Interviewer: What chemical problem does this site pose?

Designer: The target, a PqqD family protein from Sphingomonas, presents strands and neighboring helices where greasy side chains lie among acidic ones. A minibinder has to cover the former without stranding charges or backbone groups away from water. Every structure and outcome here is a computed prediction about the interface, not a measurement.

Interviewer: The target sequence is: MTYLSKMADRLTEAEIDDEIVVMRTDTGEFYSLTGTAAAIWRLIDGTRDRAAVTCALSDEFNGQKASISREVNEFVSELEELGLITHS

The 91-residue starting binder is: SSDKKKLFPVNSKFNNGIVRVIIGGEEKEYDLSKYTEEELKERLKRLIEKYKDKPQLKELLEHMLEFIEKGKYSKEEMLENLVFIEDILEQ

Folding the sequences together gives this model.
């Protein structure tokens, strides 16, 4: 079991209305997270693996679990590729 | 899912002195030659003062300023990141 965690030591973030802005403090890269991306990001707190994030989103949004799971997996992989999250 | 996955990198293509930044799914163009590094730095300092009462936002802006002061951004990167942040803040 691997929990998803933000790379907190290498990023800073601020929420402005419903938008989350993230800056990698080592590279200076900025990212904007809205909608489903922001919802996933808020659930990544060191206590949830991919399946737990999917379940939490399924409870919040009335969507098919398989579709939500694909979206979560794709986005988490993207966050890993960008160096914004890690596994613990 | 009701929303599309949104992860918008701020980086833009630089072409012929024009910086293109995607803001809210719309491409906007800025003439890099109309800005100096000092003007962009001062705009950021004004944002930091304006939002000093929002600690997370102020901290994020201060990290951006630190990057500028350490010479880690090109003028192009200063412009694209600054206009990106200003657009979010002015909504």
């Amino acid at each position: 079991m691997t929990y998803l965690s933000k790379m907190a030591d290498r990023l800073t973030e601020a929420e402005i209305d419903d938008e989350i802005v993230v800056m990698r403090t080592d590279t200076g890269e900025f990212y904007s997270l809205t909608g489903t991306a922001a919802a996933i990001w808020r659930l990544i707190d060191g206590t949830r693996d991919r399946a737990a994030v999917t379940c939490a989103l399924s409870d919040e949004f009335n969507g098919q679990k398989a579709s939500i799971s694909r979206e979560v997996n794709e986005f988490v992989s993207e966050l890993e590729e960008l160096g914004l999250i890690t596994h613990s | 899912s009701s929303d599309k996955k949104k992860l918008f990198p701020v980086n833009s293509k630089f072409n012929n002195g024009i910086v293109r930044v995607i803001i809210g799914g719309e491409e906007k163009e800025y003439d890099l030659s109309k800005y100096t590094e000092e003007e962009l730095k001062e705009r950021l300092k004004r944002l930091i003062e304006k939002y000093k009462d929002k600690p997370q936002l102020k901290e994020l802006l201060e990290h951006m300023l630190e990057f500028i002061e350490k010479g880690k951004y090109s003028k192009e990167e200063m412009l694209e990141n600054l206009v990106f942040i200003e657009d979010i803040l002015e909504q």

Mutations go into the template, the best design so far. Round one changes S to A at position 1 and E to D at position 59. What happens?

Designer: Predicted affinity is essentially unchanged. Binder residue 1 only grazes target E71 either way. The shorter D59, in helix 2, gains a hydrogen bond to target T12, but the pair brings no net benefit and is not kept.

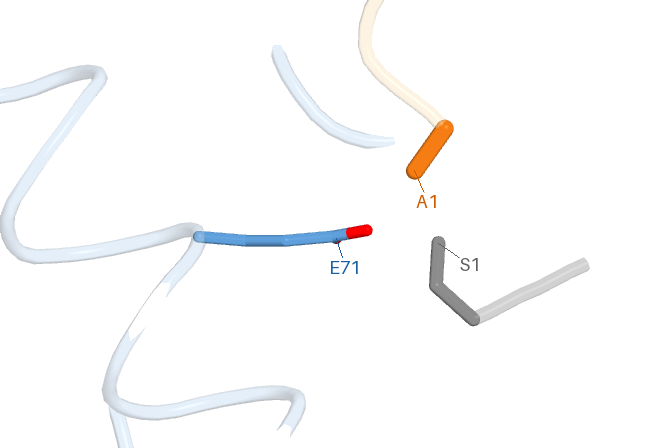
S to A at position 1 near target E71, with the old binder laid onto the new pose; old side chains are gray, new ones orange and target residues blue. The close-ups each come from a single predicted structure, whose polar contacts are dashed; some don't hold up in repeat predictions, and the text doesn't count them.

Interviewer: And V to A at position 10, in a loop?

Designer: The modelled interface holds steady. V10 rests against target F30 and hydrogen-bonds to its backbone, while alanine hardly reaches it. Those contacts seem dispensable, though the template stays.

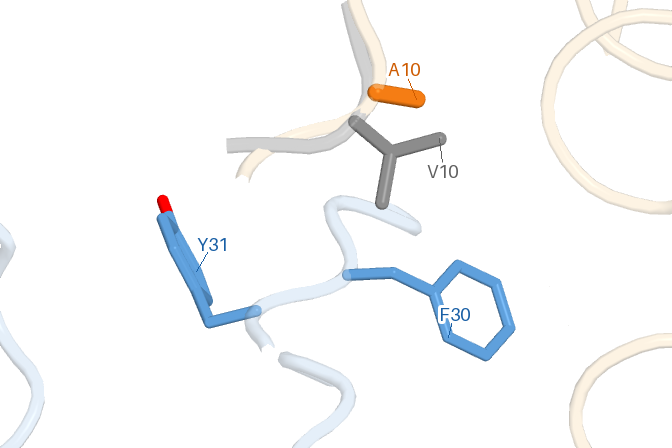
V to A at position 10, with target F30 and Y31.

Interviewer: What about F to S at position 8, in strand 1?

Designer: The calculation is indifferent. F8 pairs its backbone with target S32, and serine makes no lasting contact. The contacts don't explain why that loss is tolerated.

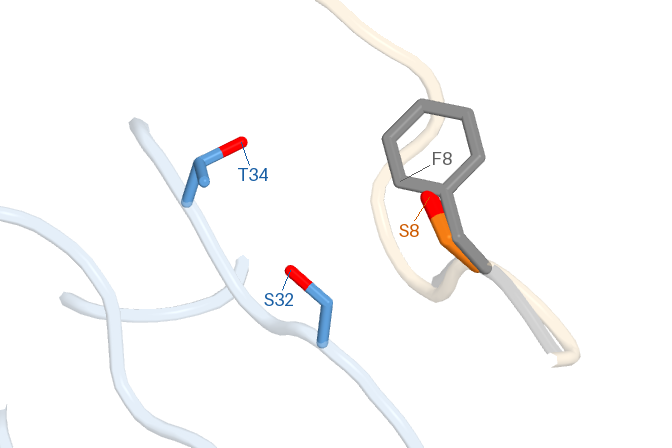
F to S at position 8, with target S32 and T34.

Interviewer: Next, F to L at position 67, in helix 2.

Designer: That is predicted to diminish binding sharply. The F67 ring spreads across target M23, T25, D26, T27 and G28, whereas leucine reaches only T25. Covering this turn appears to take a broad, flat side chain.

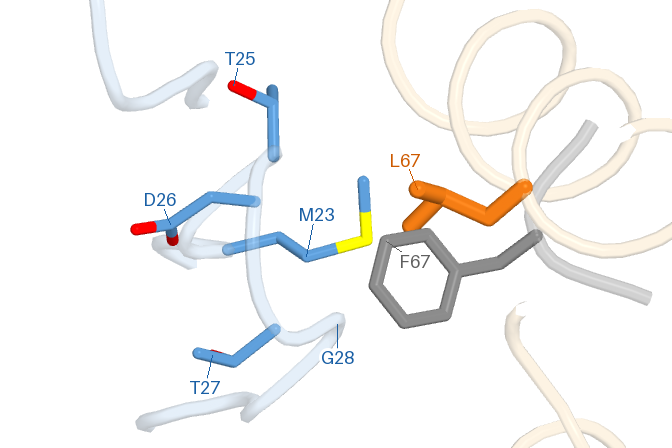
F to L at position 67, with target M23 and T25 through G28.

Interviewer: How does K to R at position 5 fare?

Designer: Predicted binding is about the same. In the binder's opening loop, K5 lies against target F75 and forms a salt bridge with E78. Arginine keeps the charge but finds no stable partner, so these contacts apparently contribute little.

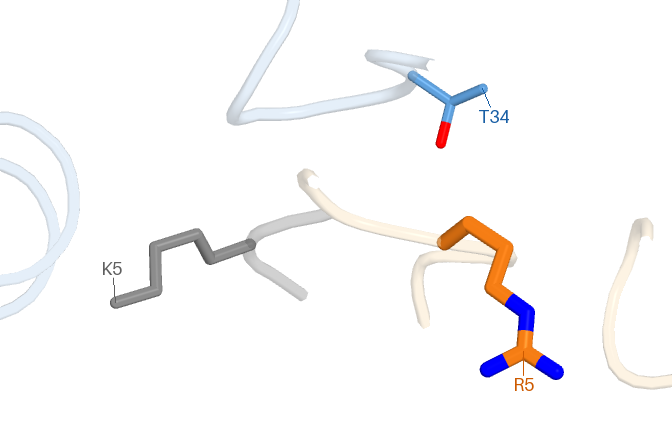
K to R at position 5 near target T34, with the old binder laid onto the new pose.

Interviewer: Now L to K at position 7, with F to Y at position 84.

Designer: The modelled interface deteriorates. L7, in strand 1, nestles among target Y31, L33, F75, E78 and L82; lysine leaves that largely hydrophobic patch and just brushes F30. In helix 3, F84 lies on target F30 and S32, while tyrosine only skims S32. Minor gains elsewhere don't compensate, and either mutation could be responsible.

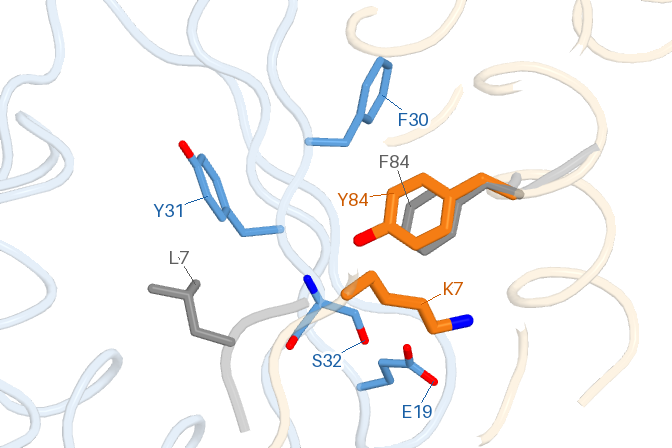
L to K at position 7 and F to Y at position 84, with target E19, F30, Y31 and S32 and the old binder laid onto the new pose.

Interviewer: And L to R at position 60, with F to Q at position 84?

Designer: The calculation strongly disfavors them and cannot place the binder reliably. In the template, L60 of helix 2 sits on target T12, E13, V21 and F30. Making both L60 and F84 polar plausibly disrupts the greasy cover over F30, but that is only an inference.

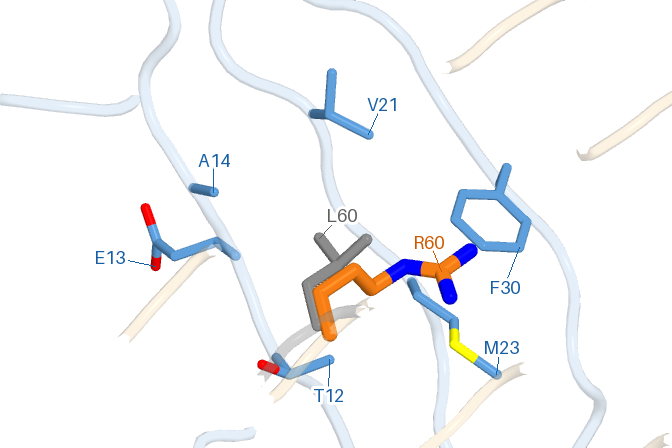
L to R at position 60, with the variant laid onto the earlier design's pose beside target T12, E13, A14, V21, M23 and F30.

Interviewer: What does M to F at position 64 do?

Designer: It is predicted to boost binding. Both side chains reach from helix 2 to target F30, and a rigid aromatic ring may fit against it more snugly than flexible methionine. Although binder H63 loses touch with target M23, this becomes the template.

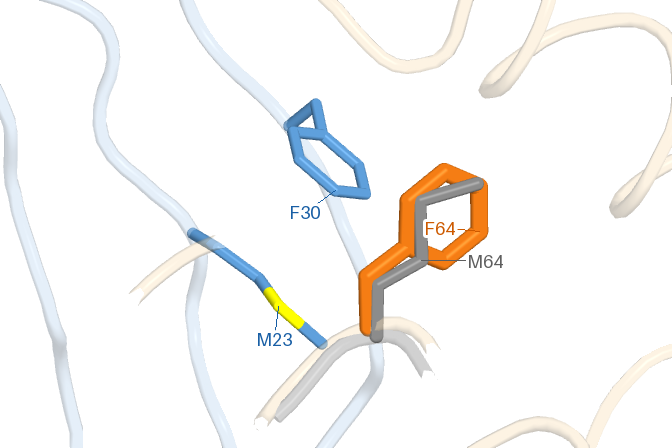
M to F at position 64, with target M23 and F30.

Interviewer: Then K to G at position 6 and P to R at position 9?

Designer: Predicted affinity increases. K6 only grazes target S32, but glycine hydrogen-bonds through its backbone to T34, perhaps helped by its flexibility. P9 has no regular partner, whereas arginine lies along target Y31 and forms a salt bridge with E29. Binder F8 regains its backbone bond to S32, while I88 leaves target I16. Both mutations enter the template, and their contributions can't be separated.

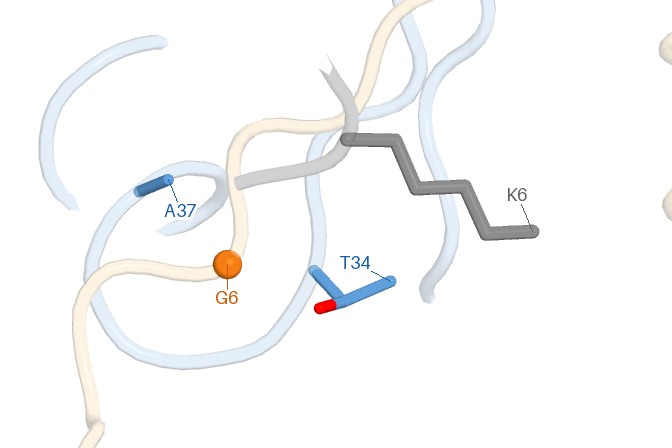
K to G at position 6, with target T34 and A37 and the old binder laid onto the new pose.

Interviewer: What follows from Y to I at position 73, in a loop?

Designer: A much poorer predicted binder. Y73 rests on target G28 and hydrogen-bonds to its backbone. Isoleucine, shorter and without a hydroxyl, does neither. New contacts from binder L60 to target F30 and from F64 to M23 don't make up for it.

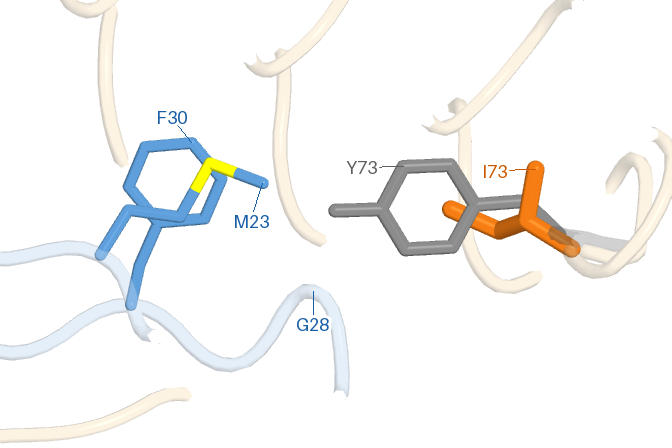
Y to I at position 73, with target M23, G28 and F30.

Interviewer: How about E to Q at position 59 and F to L at position 64?

Designer: Predicted affinity decreases steeply. Residue 59 remains on the fringe of target T12, and leucine still meets F30. Binder F84 loses target Y31, while L60 and I85 pick up F30 and V21. Losing the ring at 64 is the likelier cause, given round eight, but it isn't isolated here.

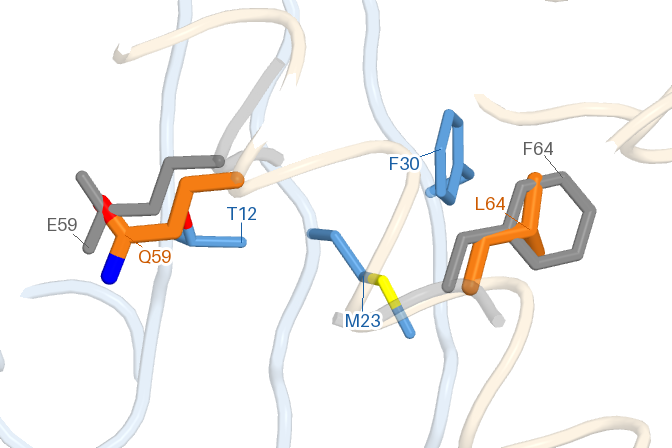
F to L at position 64 and E to Q at position 59, with target T12, M23 and F30.

Interviewer: And K to H at position 72?

Designer: The prediction hardly moves. This loop lysine has only a glancing contact with target D26, and histidine has none that persists, so little seems at stake.

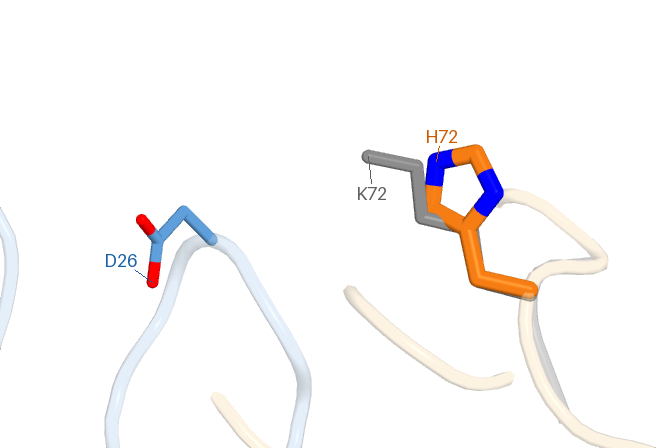
K to H at position 72, with target D26.

Interviewer: Q to Y at position 56, in helix 2?

Designer: It is neutral in the calculation. Tyrosine leans on target A14 just as glutamine does, its ring finding no further partner. The template is unchanged.

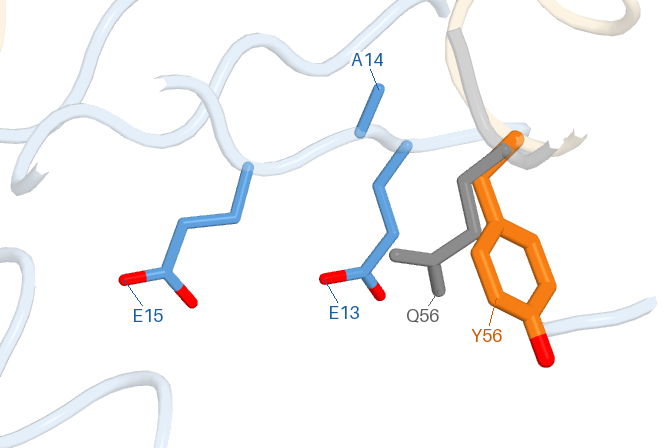
Q to Y at position 56, with target E13, A14 and E15.

Interviewer: What about K to E at position 5 and G to I at position 6?

Designer: The pair is disfavored by the calculation. In this template, K5 bonds to the backbone of target A37 and forms a salt bridge with E74, while G6 bonds to T34. The replacements keep only faint contacts, though binder I88 recovers target I16. Glutamate may be repelled by the acidic helix, and branched isoleucine may restrict the loop.

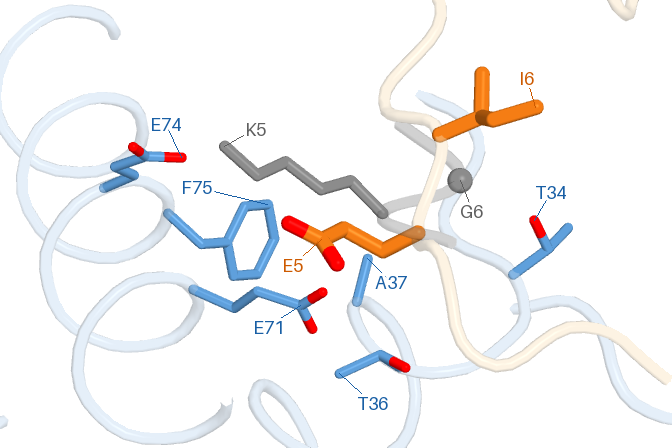
G to I at position 6 and K to E at position 5, with target T34, T36, A37, E71, E74 and F75.

Interviewer: Next, L to V at position 57 and N to M at position 81.

Designer: The modelled interface deteriorates badly. L57, in helix 2, covers target A14 and I16, which the shorter valine scarcely reaches. Residue 81, in helix 3, touches target F30 either way. Binder V10 and I88 regain contacts, and F84 loses Y31. Valine's lost reach could explain the result, but methionine may share the blame.

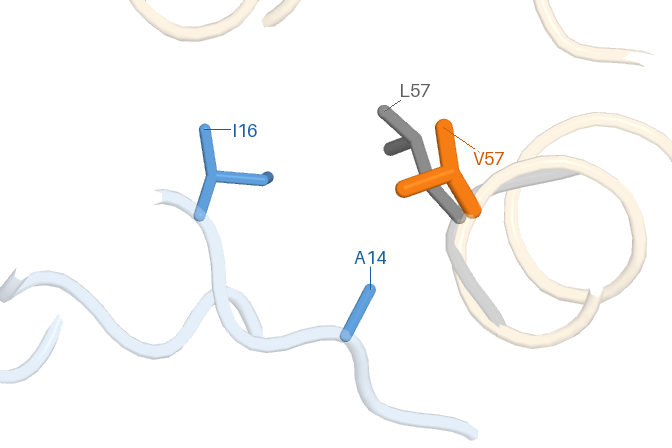
L to V at position 57, with target A14 and I16.

Interviewer: And Q to N at position 56?

Designer: Predicted affinity stays level. Asparagine also contacts target A14, suggesting that this position accepts small and large side chains alike.

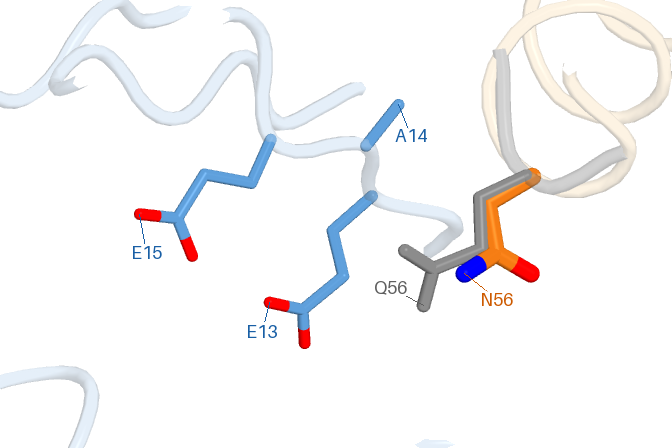
Q to N at position 56, with target E13, A14 and E15.

Interviewer: What of Y to E at position 73?

Designer: That is predicted to diminish binding. Glutamate only brushes target G28 and loses tyrosine's hydrogen bond. As with isoleucine, the missing ring and hydroxyl probably matter.

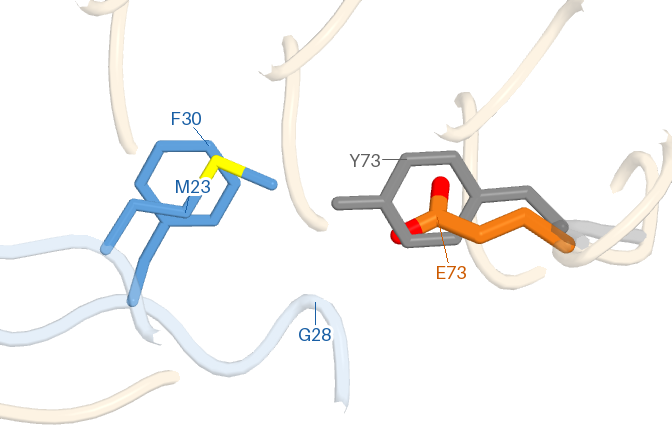
Y to E at position 73, with target M23, G28 and F30.

Interviewer: Which design comes out best?

Designer: The template from round nine, carrying K to G at position 6, P to R at position 9 and M to F at position 64. It is a far better predicted binder than the start, with a confidently modelled interface.

Its sequence is: SSDKKGLFRVNSKFNNGIVRVIIGGEEKEYDLSKYTEEELKERLKRLIEKYKDKPQLKELLEHFLEFIEKGKYSKEEMLENLVFIEDILEQ

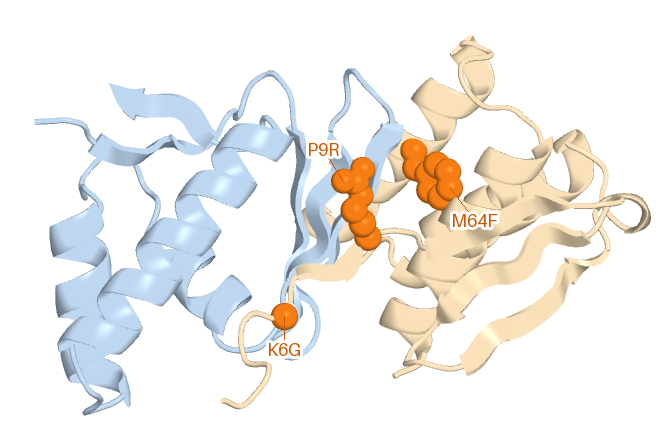
The final complex, with the target pale blue, the binder pale orange and side chains that differ from the start as orange spheres.

Interviewer: So what does this target want from a binder?

Designer: The predictions favor aromatic rings at three binder positions: F64 against target F30, F67 across the turn from M23 to G28, and Y73 hydrogen-bonding to G28. Paired mutations suggest, less firmly, keeping L7, L57, L60 and F84 hydrophobic and full-sized. They also favor G6 with R9, bringing backbone bonds to target T34 and a positive charge to E29.

Positions 56 and 72 look tolerant. The calculation argues against giving up those rings, placing charges on the greasy patches, or combining an acid at position 5 with a bulky residue at 6.